The target is a dienelactone hydrolase family protein from Bacillaceae.

Target sequence: MMKNHNMAIVLVHEIYGVNEHMKYMKEILSKLGIDIICPNLLHKEIPYSYSEEEFAYENFTQNVGFEKGVQQINQVIAELKQQYRRVGVIGFSIGATIAWLCGENKICDFVIGCYGSRIRDFERMSYSYVH

Starting antibody Fv, with heavy and light chains each numbered sequentially: VH: EVKLQQSGAELARPGTSVKLSCKASGYTYTSAYFQWIKQRPGQGLEWIGAVSPYDGDTRFSQKFKGKATLTADKSSSTAYMQLSSLSSEDSAVYFCARTRYDIVVYDGDFLAYWGQGTSVTVSA VL: DIVMTQSQKFMSTSIGDRVSITCKASQNVYYFLAWYQQKPGQSPKLLIYSASNRYTGVPDRFIGSESGTDFTLTISNMQSEDLADYFCQQSFSSLRAFGAGTKLELK

The two are predicted to dock like this:
């Protein structure tokens, strides 16, 4: 980074990985002039499809877990805090739980959790805010 | 230094199969997929599919389902593509490519690294 | 599969010209679009990622831009070494796709 930026946001993806939904969210938020980072906690370049939900869930619980997920996201937040005045975290479904847990250590400036039965369809989302 | 080294040129008869390889070296860390691209003489690039060296997951363009089989060997950092039931339309240069994958600072799916290409010629 | 359309297969240009190559996606791919340059007998080389970001070592005269599903690679002050084939590629979908390519030629 050649210059400090005002705000960055870390997106925490669902059990599927960095899919079209996460890419869409990154696009939408980037149009607000905010730098968006979406770390891939699955180490899986091509995400699970929604039809692979059971495999995605098993992979998360067995190979990722909340502890490792929180650790990875906290490391990203700490690095971004050196470059940005404010750093927020937005998590989706299981990623919302990770975002919430990251908020408890108070390094980030805000946390938003997005919960809903059809987040990929953007029909309905519920939000929680933590500062 | 990241390098993708592809196997040598193939000459094959119609109806047979060939197996191409792509060996990666110089990656510090990677579960990035090996992606495969076809280019016929004087033609553009066609994405064939991709294979994960991590879990063996594969994705295929609809056009290449049933034509290409993709595998990867994690221990040798090598991916393989088998082309079956060869015809003259399969005569092309085949590239492997990979992204500059970074789990912590992910900034897009783009093919930064390309192999030198493998020429496959199918003739009667 | 998402289809990427490069409507012009060939474009004639002159050294020093400003040249714009277009690519249209069959659906939104947002900024998950890359441009590649390929010279005869060589592998493709990444030029632009995320629609508008130049890859390491790419000259400033290469400019990527987007409007909806329309993407443009502009070469300001075209040089002789820029005579090549240019391909767009989307990475929004897990099934990637390339455009058919545009060849720049001298008039």
């Amino acid at each position: 980074m050649m210059k400090n930026h005002n705000m960055a946001i870390v997106l925490v993806h669902e059990i599927y990985g960095v899919n079209e939904h996460m890419k869409y969210m990154k696009e939408i938020l980037s149009k607000l002039g905010i730098d968006i980072i979406c770390p891939n906690l699955l180490h899986k370049e091509i995400p699970y499809s929604y039809s692979e939900e059971e495999f995605a869930y098993e992979n998360f619980t067995q190979n990722v877990g909340f502890e490792k997920g929180v650790q990875q996201i906290n490391q990203v937040i700490a690095e971004l805090k050196q470059q940005y005045r404010r750093v927020g975290v937005i998590g989706f479904s299981i990623g919302a739980t990770i975002a919430w847990l990251c908020g408890e250590n108070k390094i980030c400036d805000f946390v938003i959790g997005c919960y809903g039965s059809r987040i990929r369809d953007f029909e309905r989302m519920s939000y929680s805010y933590v500062h | 230094e990241v390098k993708l080294q592809q196997s040598g040129a193939e000459l094959a008869r119609p109806g047979t199969s060939v197996k191409l390889s792509c060996k990666a070296s110089g990656y510090t860390y990677t579960s990035a997929y090996f992606q495969w691209i076809k280019q016929r003489p004087g033609q553009g690039l066609e994405w064939i599919g991709a294979v994960s060296p991590y879990d063996g997951d594969t994705r295929f363009s609809q056009k290449f389902k049933g034509k290409a089989t993709l595998t990867a060997d994690k221990s040798s950092s090598t991916a393989y593509m088998q082309l079956s039931s060869l015809s003259s339309e399969d005569s092309a240069v085949y590239f492997c490519a990979r992204t500059r994958y970074d789990i912590v600072v992910y900034d897009g799916d783009f093919l930064a690294y390309w192999g030198q290409g493998t020429s496959v010629t199918v003739s009667a | 599969d998402i289809v990427m359309t490069q409507s012009q297969k060939f474009m004639s240009t002159s050294i020093g010209d400003r040249v714009s190559i277009t690519c249209k996606a069959s659906q939104n791919v947002y900024y998950f679009l890359a441009w590649y340059q390929q010279k005869p007998g060589q592998s493709p080389k990444l030029l632009i990622y995320s629609a508008s970001n130049r890859y390491t070592g790419v000259p400033d005269r290469f400019i990527g831009s987007e409007s909806g599903t329309d993407f443009t690679l502009t070469i300001s002050n075209m040089q002789s070494e820029d005579l090549a084939d240019y391909f767009c590629q989307q990475s929004f979908s897990s099934l990637r796709a390339f455009g058919a390519g545009t060849k720049l030629e001298l008039k």

The structures and binding effects described here may be plausible, but all are computed and none is measured.

The first design makes the substitution light Y30V in CDR-L1, where the tyrosine rests against the target's helical residues Tyr24 and Glu27. Is it predicted to bind more tightly or more loosely than the starting antibody?

Result: Neither; predicted affinity is about the same, and the starting design stays. Valine reaches both target residues, suggesting that a ring is not essential here, though light Arg96 loses its salt bridge to target Glu45.

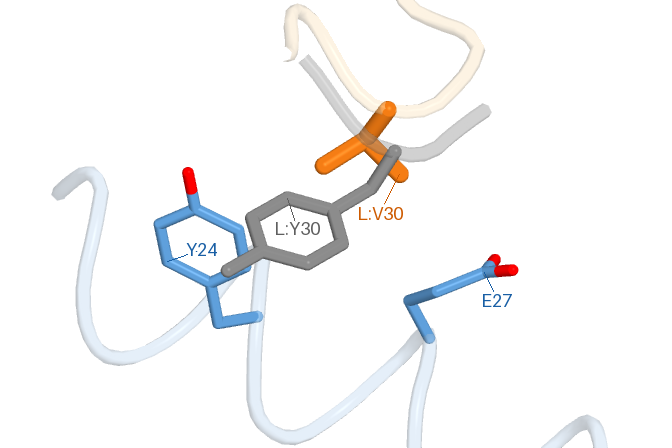
Light Y30V beside target Tyr24 and Glu27, with the old side chain gray, the new one orange and target residues blue. The close-ups each come from a single predicted structure, whose polar contacts are dashed; a bond that most other predictions lack is treated as absent in the text.

Next come heavy V104T in CDR-H3 and light S93Y in CDR-L3. The valine grazes target Pro39 and Glu79, and the serine hardly reaches target Glu20. Does the modelled pair bind more or less avidly?

Result: More avidly, and both substitutions are carried forward. Light Tyr93 packs against target Glu20, while heavy Thr104 only brushes target Ile37. The added packing may outweigh the loss of a hydrogen bond and a salt bridge elsewhere, but neither substitution can be credited alone.

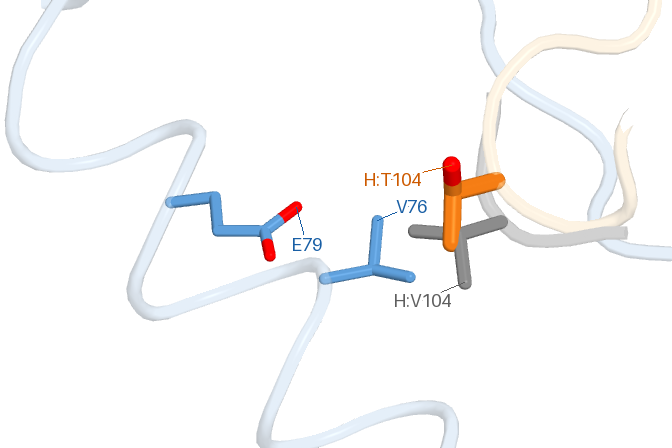
Heavy V104T with target Val76 and Glu79.

Heavy A50Q in CDR-H2 and light S94R in CDR-L3 replace two small residues. Both lightly touch target Ile46, and the serine also skims target Glu20 and Pro47. Is this expected to be a better binder than the best design so far?

Result: No, it is predicted to be far poorer, and is dropped. The model cannot place the antibody with confidence, so there are no contacts to interpret. Two long side chains may crowd this part of the target.

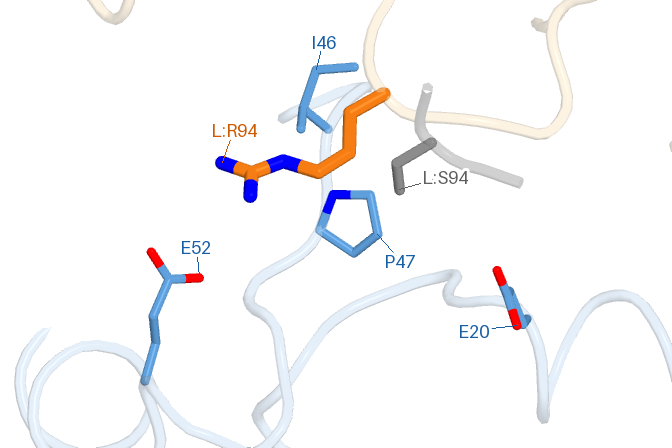
Light S94R with target Glu20, Ile46, Pro47 and Glu52.

Light F92W and light Y93F alter neighbors in CDR-L3. Light Phe92 lies against target Glu20 and Lys23, hydrogen bonding to that lysine through its backbone, and light Tyr93 also meets Glu20. Will the pair engage the target more strongly in the model?

Result: No, much less strongly, so neither is kept. The tryptophan packs against target Glu20 and Tyr24 but gives up both contacts with Lys23, and light Phe93 scarcely touches Glu20. New CDR-H3 contacts apparently cannot make up for this looser hold on the helix.

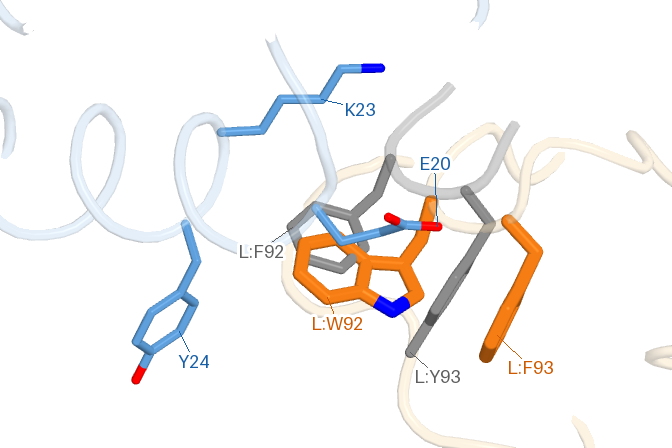
Light F92W and Y93F with target Glu20, Lys23 and Tyr24.

Light Y30E puts an acid in place of the tyrosine that covers target Tyr24 and Glu27. Is that a predicted gain, a loss or neutral?

Result: A loss, and the tyrosine stays. The glutamate keeps contact with target Tyr24 but not Glu27, plausibly because the two negative charges repel. Heavy Tyr33 also loses its hydrogen bond to target Lys44.

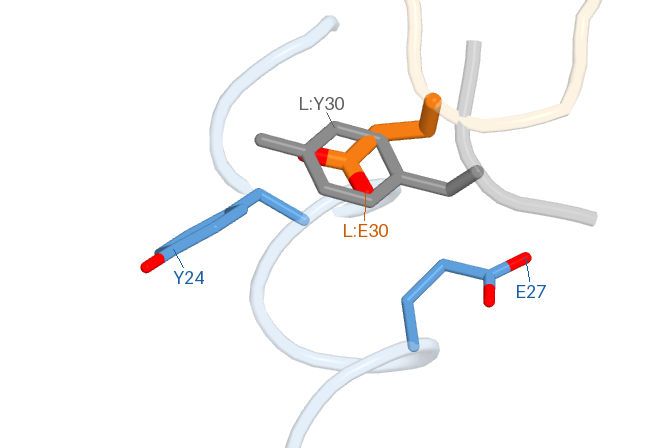
Light Y30E with target Tyr24 and Glu27.

Heavy A50M lengthens the alanine that just reaches Ile46 in a target loop. Going by the prediction, would ordering it give us a better binder?

Result: No, a worse one, so the alanine is retained. Methionine does pack against target Ile46, but heavy Tyr33 loses its hydrogen bond to that residue's backbone and heavy Arg59 loses its salt bridge to target Glu52. Extra bulk here seems to disturb the surrounding polar contacts.

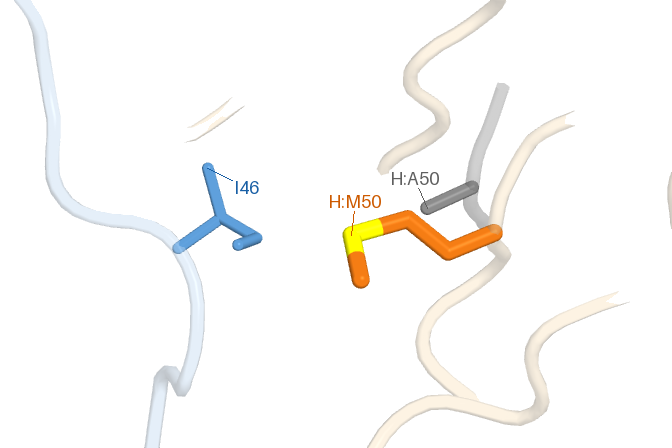
Heavy A50M with target Ile46.

Another design combines heavy S31Y in CDR-H1 with light F92Q. The serine sits against target His43, and the phenylalanine holds target Glu20 and Lys23. Is the computed binding tighter or looser than in the best design so far?

Result: Far looser, and both are discarded. Despite its size, heavy Tyr31 makes only faint contact with target His43. Light Gln92 keeps Glu20 but loses its packing and backbone hydrogen bond to target Lys23. Either substitution could contribute, although the loss at Lys23 echoes the tryptophan design.

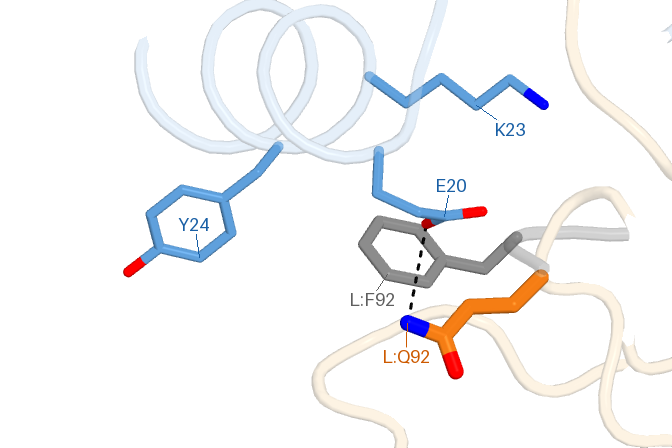
Light F92Q with target Glu20, Lys23 and Tyr24.

Heavy A32V enlarges a CDR-H1 residue at the edge of target Glu45, while light F92I swaps the ring on target Glu20 and Lys23 for a branched side chain. Should we expect more or less avid binding?

Result: Much less avid in the prediction, so the pair is set aside. Heavy Val32 still only grazes target Glu45. Light Ile92 lets go of target Lys23, as does the backbone of light Ser91. Hydrophobicity alone may not replace a flat ring along the lysine, though the valine could share the blame.

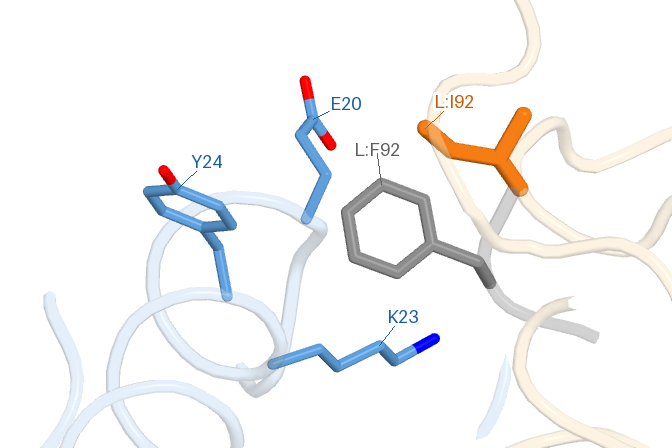
Light F92I with target Glu20, Lys23 and Tyr24.

Heavy R59N in CDR-H2 arrives with light Y30L. The arginine packs against target Ile46, hydrogen bonds to the Pro47 backbone and forms a salt bridge with Glu52; the tyrosine covers target Tyr24 and Glu27. Does the model make this the better binder?

Result: No, a far poorer one, and it goes no further. No reliable pose emerges. Asparagine lacks arginine's reach and charge, which is a likely cost, but the leucine's effect cannot be separated from it.

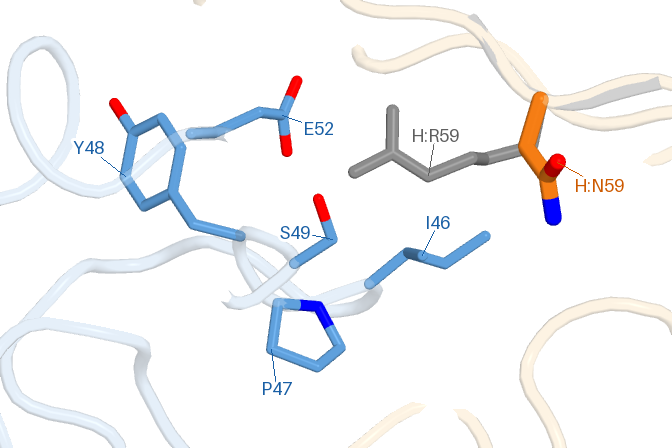
Heavy R59N laid onto the earlier design's pose, with target Ile46, Pro47, Tyr48, Ser49 and Glu52.

Now heavy Y33N in CDR-H1 is paired with light Y93F. Heavy Tyr33 both packs against and hydrogen bonds to target Lys44, Glu45 and Ile46, while light Tyr93 leans on target Glu20. Is the antibody expected to engage more strongly?

Result: No, far less strongly in the model, and both tyrosines remain. The binding pose is again too uncertain to read. Removing a ring that spans three target residues could be costly, although light Y93F has now appeared in two designs with large losses.

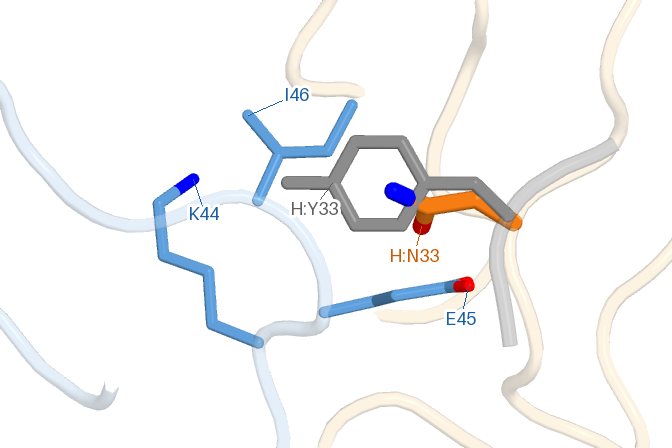
Heavy Y33N laid onto the earlier design's pose, with target Lys44, Glu45 and Ile46.

Heavy T104S removes a methyl group from the threonine that brushes target Ile37. Does the prediction show a gain, a loss or no change?

Result: About neutral, so the threonine stays. Serine makes glancing contact with target Ile37 and Val76. The methyl group probably contributes little at such a loosely packed position.

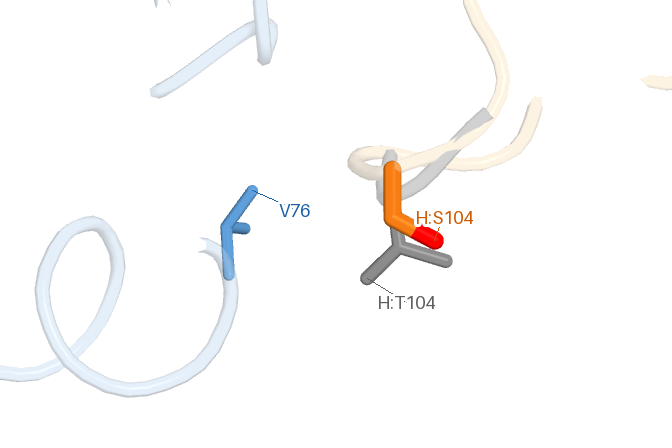
Heavy T104S with target Val76.

Heavy Y106L in CDR-H3 and light Y93K replace two tyrosines, which lie against target Lys26 and Glu20 respectively. Would ordering this design give us a better predicted binder?

Result: No, a much worse one, and it is not kept. Light Lys93 forms a salt bridge with target Glu20, but heavy Leu106 hardly reaches target Lys26. The pose shifts, and packing against target His43 and Asn40 disappears. One new charge pair seems unable to offset the altered fit.

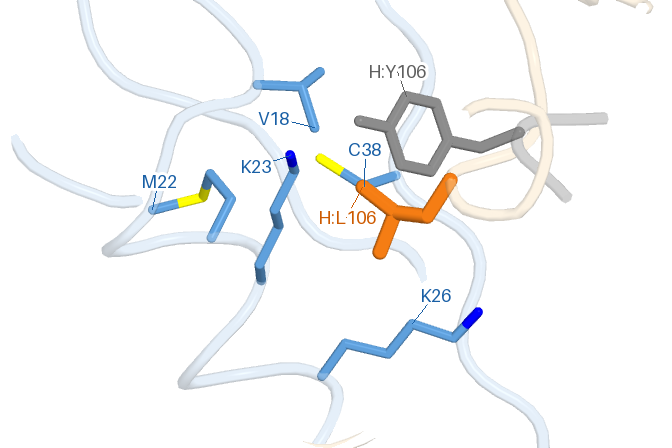
Heavy Y106L with target Val18, Met22, Lys23, Lys26 and Cys38.

Heavy S31G removes the side chain that sits against target His43. Is the modelled binding tighter or looser than in the best design so far?

Result: Tighter, and the glycine is carried forward. Its backbone hydrogen bonds to the backbone of target Glu45. That glutamate also gains a hydrogen bond from heavy Gln35 and a salt bridge from light Arg96, while losing a hydrogen bond from heavy Thr99. Glycine's small size and flexibility probably let the two loops settle together.

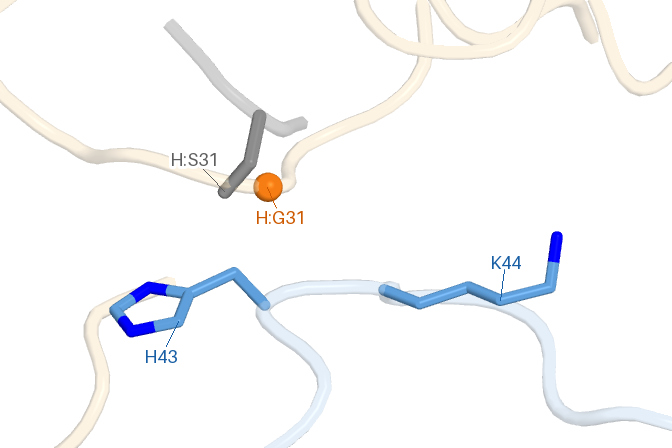
Heavy S31G with target His43 and Lys44.

Light Y30F takes only the hydroxyl off the ring that rests on target Tyr24 and Glu27. Is it predicted to bind more or less avidly?

Result: Less avidly, so tyrosine is retained. Phenylalanine packs against the same two target residues, and the contacts do not explain the drop. Valine was tolerated in the starting design, so a simple need for the hydroxyl does not account for it either.

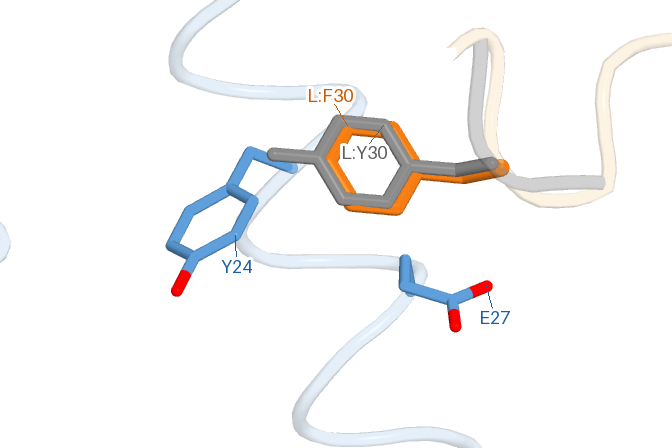
Light Y30F with target Tyr24 and Glu27.

Heavy T99I changes a CDR-H3 threonine that now only skims target Glu45. Is this a better computed binder than the best design so far?

Result: Yes, and the isoleucine is kept. It packs against target Glu45, and other CDR-H3 contacts appear: heavy Tyr101 and Asp107 hydrogen bond to the backbones of target Asn40 and Cys38 respectively, and heavy Ile103 packs against target Ile37. With polar partners already serving the glutamate's charge, a larger nonpolar neighbor likely fills space and helps seat the loop.

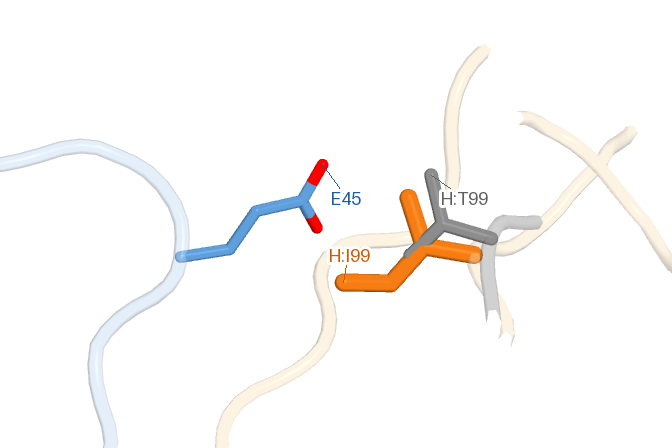
Heavy T99I with target Glu45.

Heavy Y33D substitutes a short acid for the tyrosine that hydrogen bonds to target Lys44, Glu45 and Ile46 and packs against the latter two. Will it engage the target more strongly in the prediction?

Result: No, less strongly, and the tyrosine stays. Aspartate preserves the contacts with target Glu45 and Ile46 but loses the hydrogen bond to Lys44, and heavy Gly31 loses its backbone bond to Glu45. Placing a negative charge beside that glutamate probably adds to the cost.

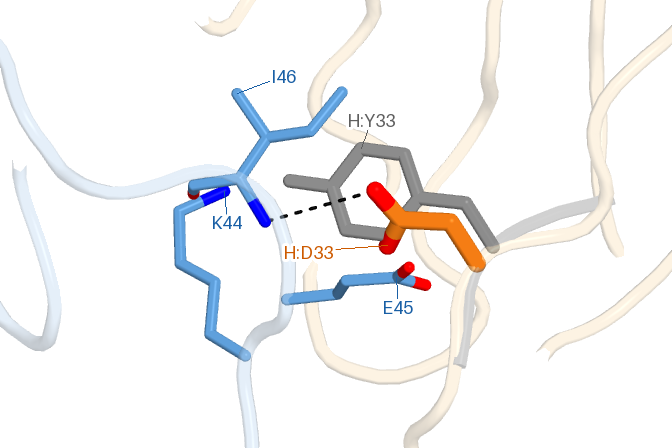
Heavy Y33D with target Lys44, Glu45 and Ile46.

The best design overall carries heavy S31G, T99I and V104T together with light S93Y. It has a confidently modelled interface and is predicted to bind far better than the starting antibody.

Final sequence: VH: EVKLQQSGAELARPGTSVKLSCKASGYTYTGAYFQWIKQRPGQGLEWIGAVSPYDGDTRFSQKFKGKATLTADKSSSTAYMQLSSLSSEDSAVYFCARIRYDITVYDGDFLAYWGQGTSVTVSA VL: DIVMTQSQKFMSTSIGDRVSITCKASQNVYYFLAWYQQKPGQSPKLLIYSASNRYTGVPDRFIGSESGTDFTLTISNMQSEDLADYFCQQSFYSLRAFGAGTKLELK

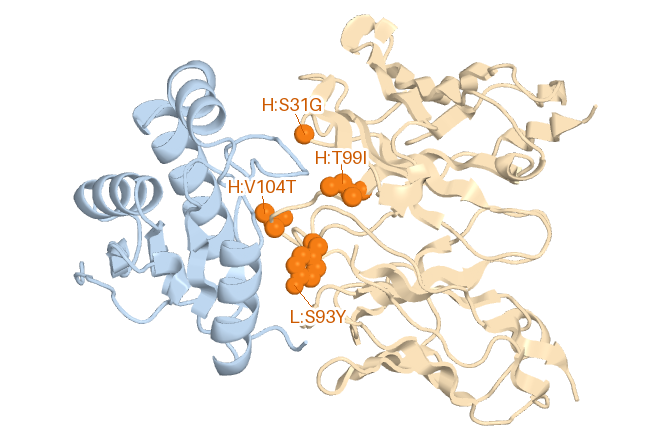
The whole final complex, with the target pale blue, the binder pale orange and side chains that differ from the start as orange spheres.

The predictions favor a binder that holds two parts of this target. On the loop around Glu45, they favor glycine at heavy 31 for a backbone hydrogen bond, tyrosine at heavy 33 for packing and hydrogen bonding, and isoleucine at heavy 99 for a close fit. Heavy Gln35 and light Arg96 supply polar partners for target Glu45, heavy Asp55 and Asp57 pair with target Lys44, and heavy Arg59 reaches target Glu52.

On the helix from target Glu20 to Glu27, they favor phenylalanine at light 92 and tyrosine at light 93, though both were changed only in paired substitutions. Light 30 suits tyrosine, with valine about equal in the starting design. Heavy Asp109 and Asp107 complement target Lys23 and Lys26, while heavy 104 accepts either threonine or serine.

The predictions disfavor bulk at heavy 50, phenylalanine at light 30, and acids at light 30 or heavy 33, where they face target glutamates. An added contact is best avoided when it costs the established hold on target Lys23 or the Glu45 loop.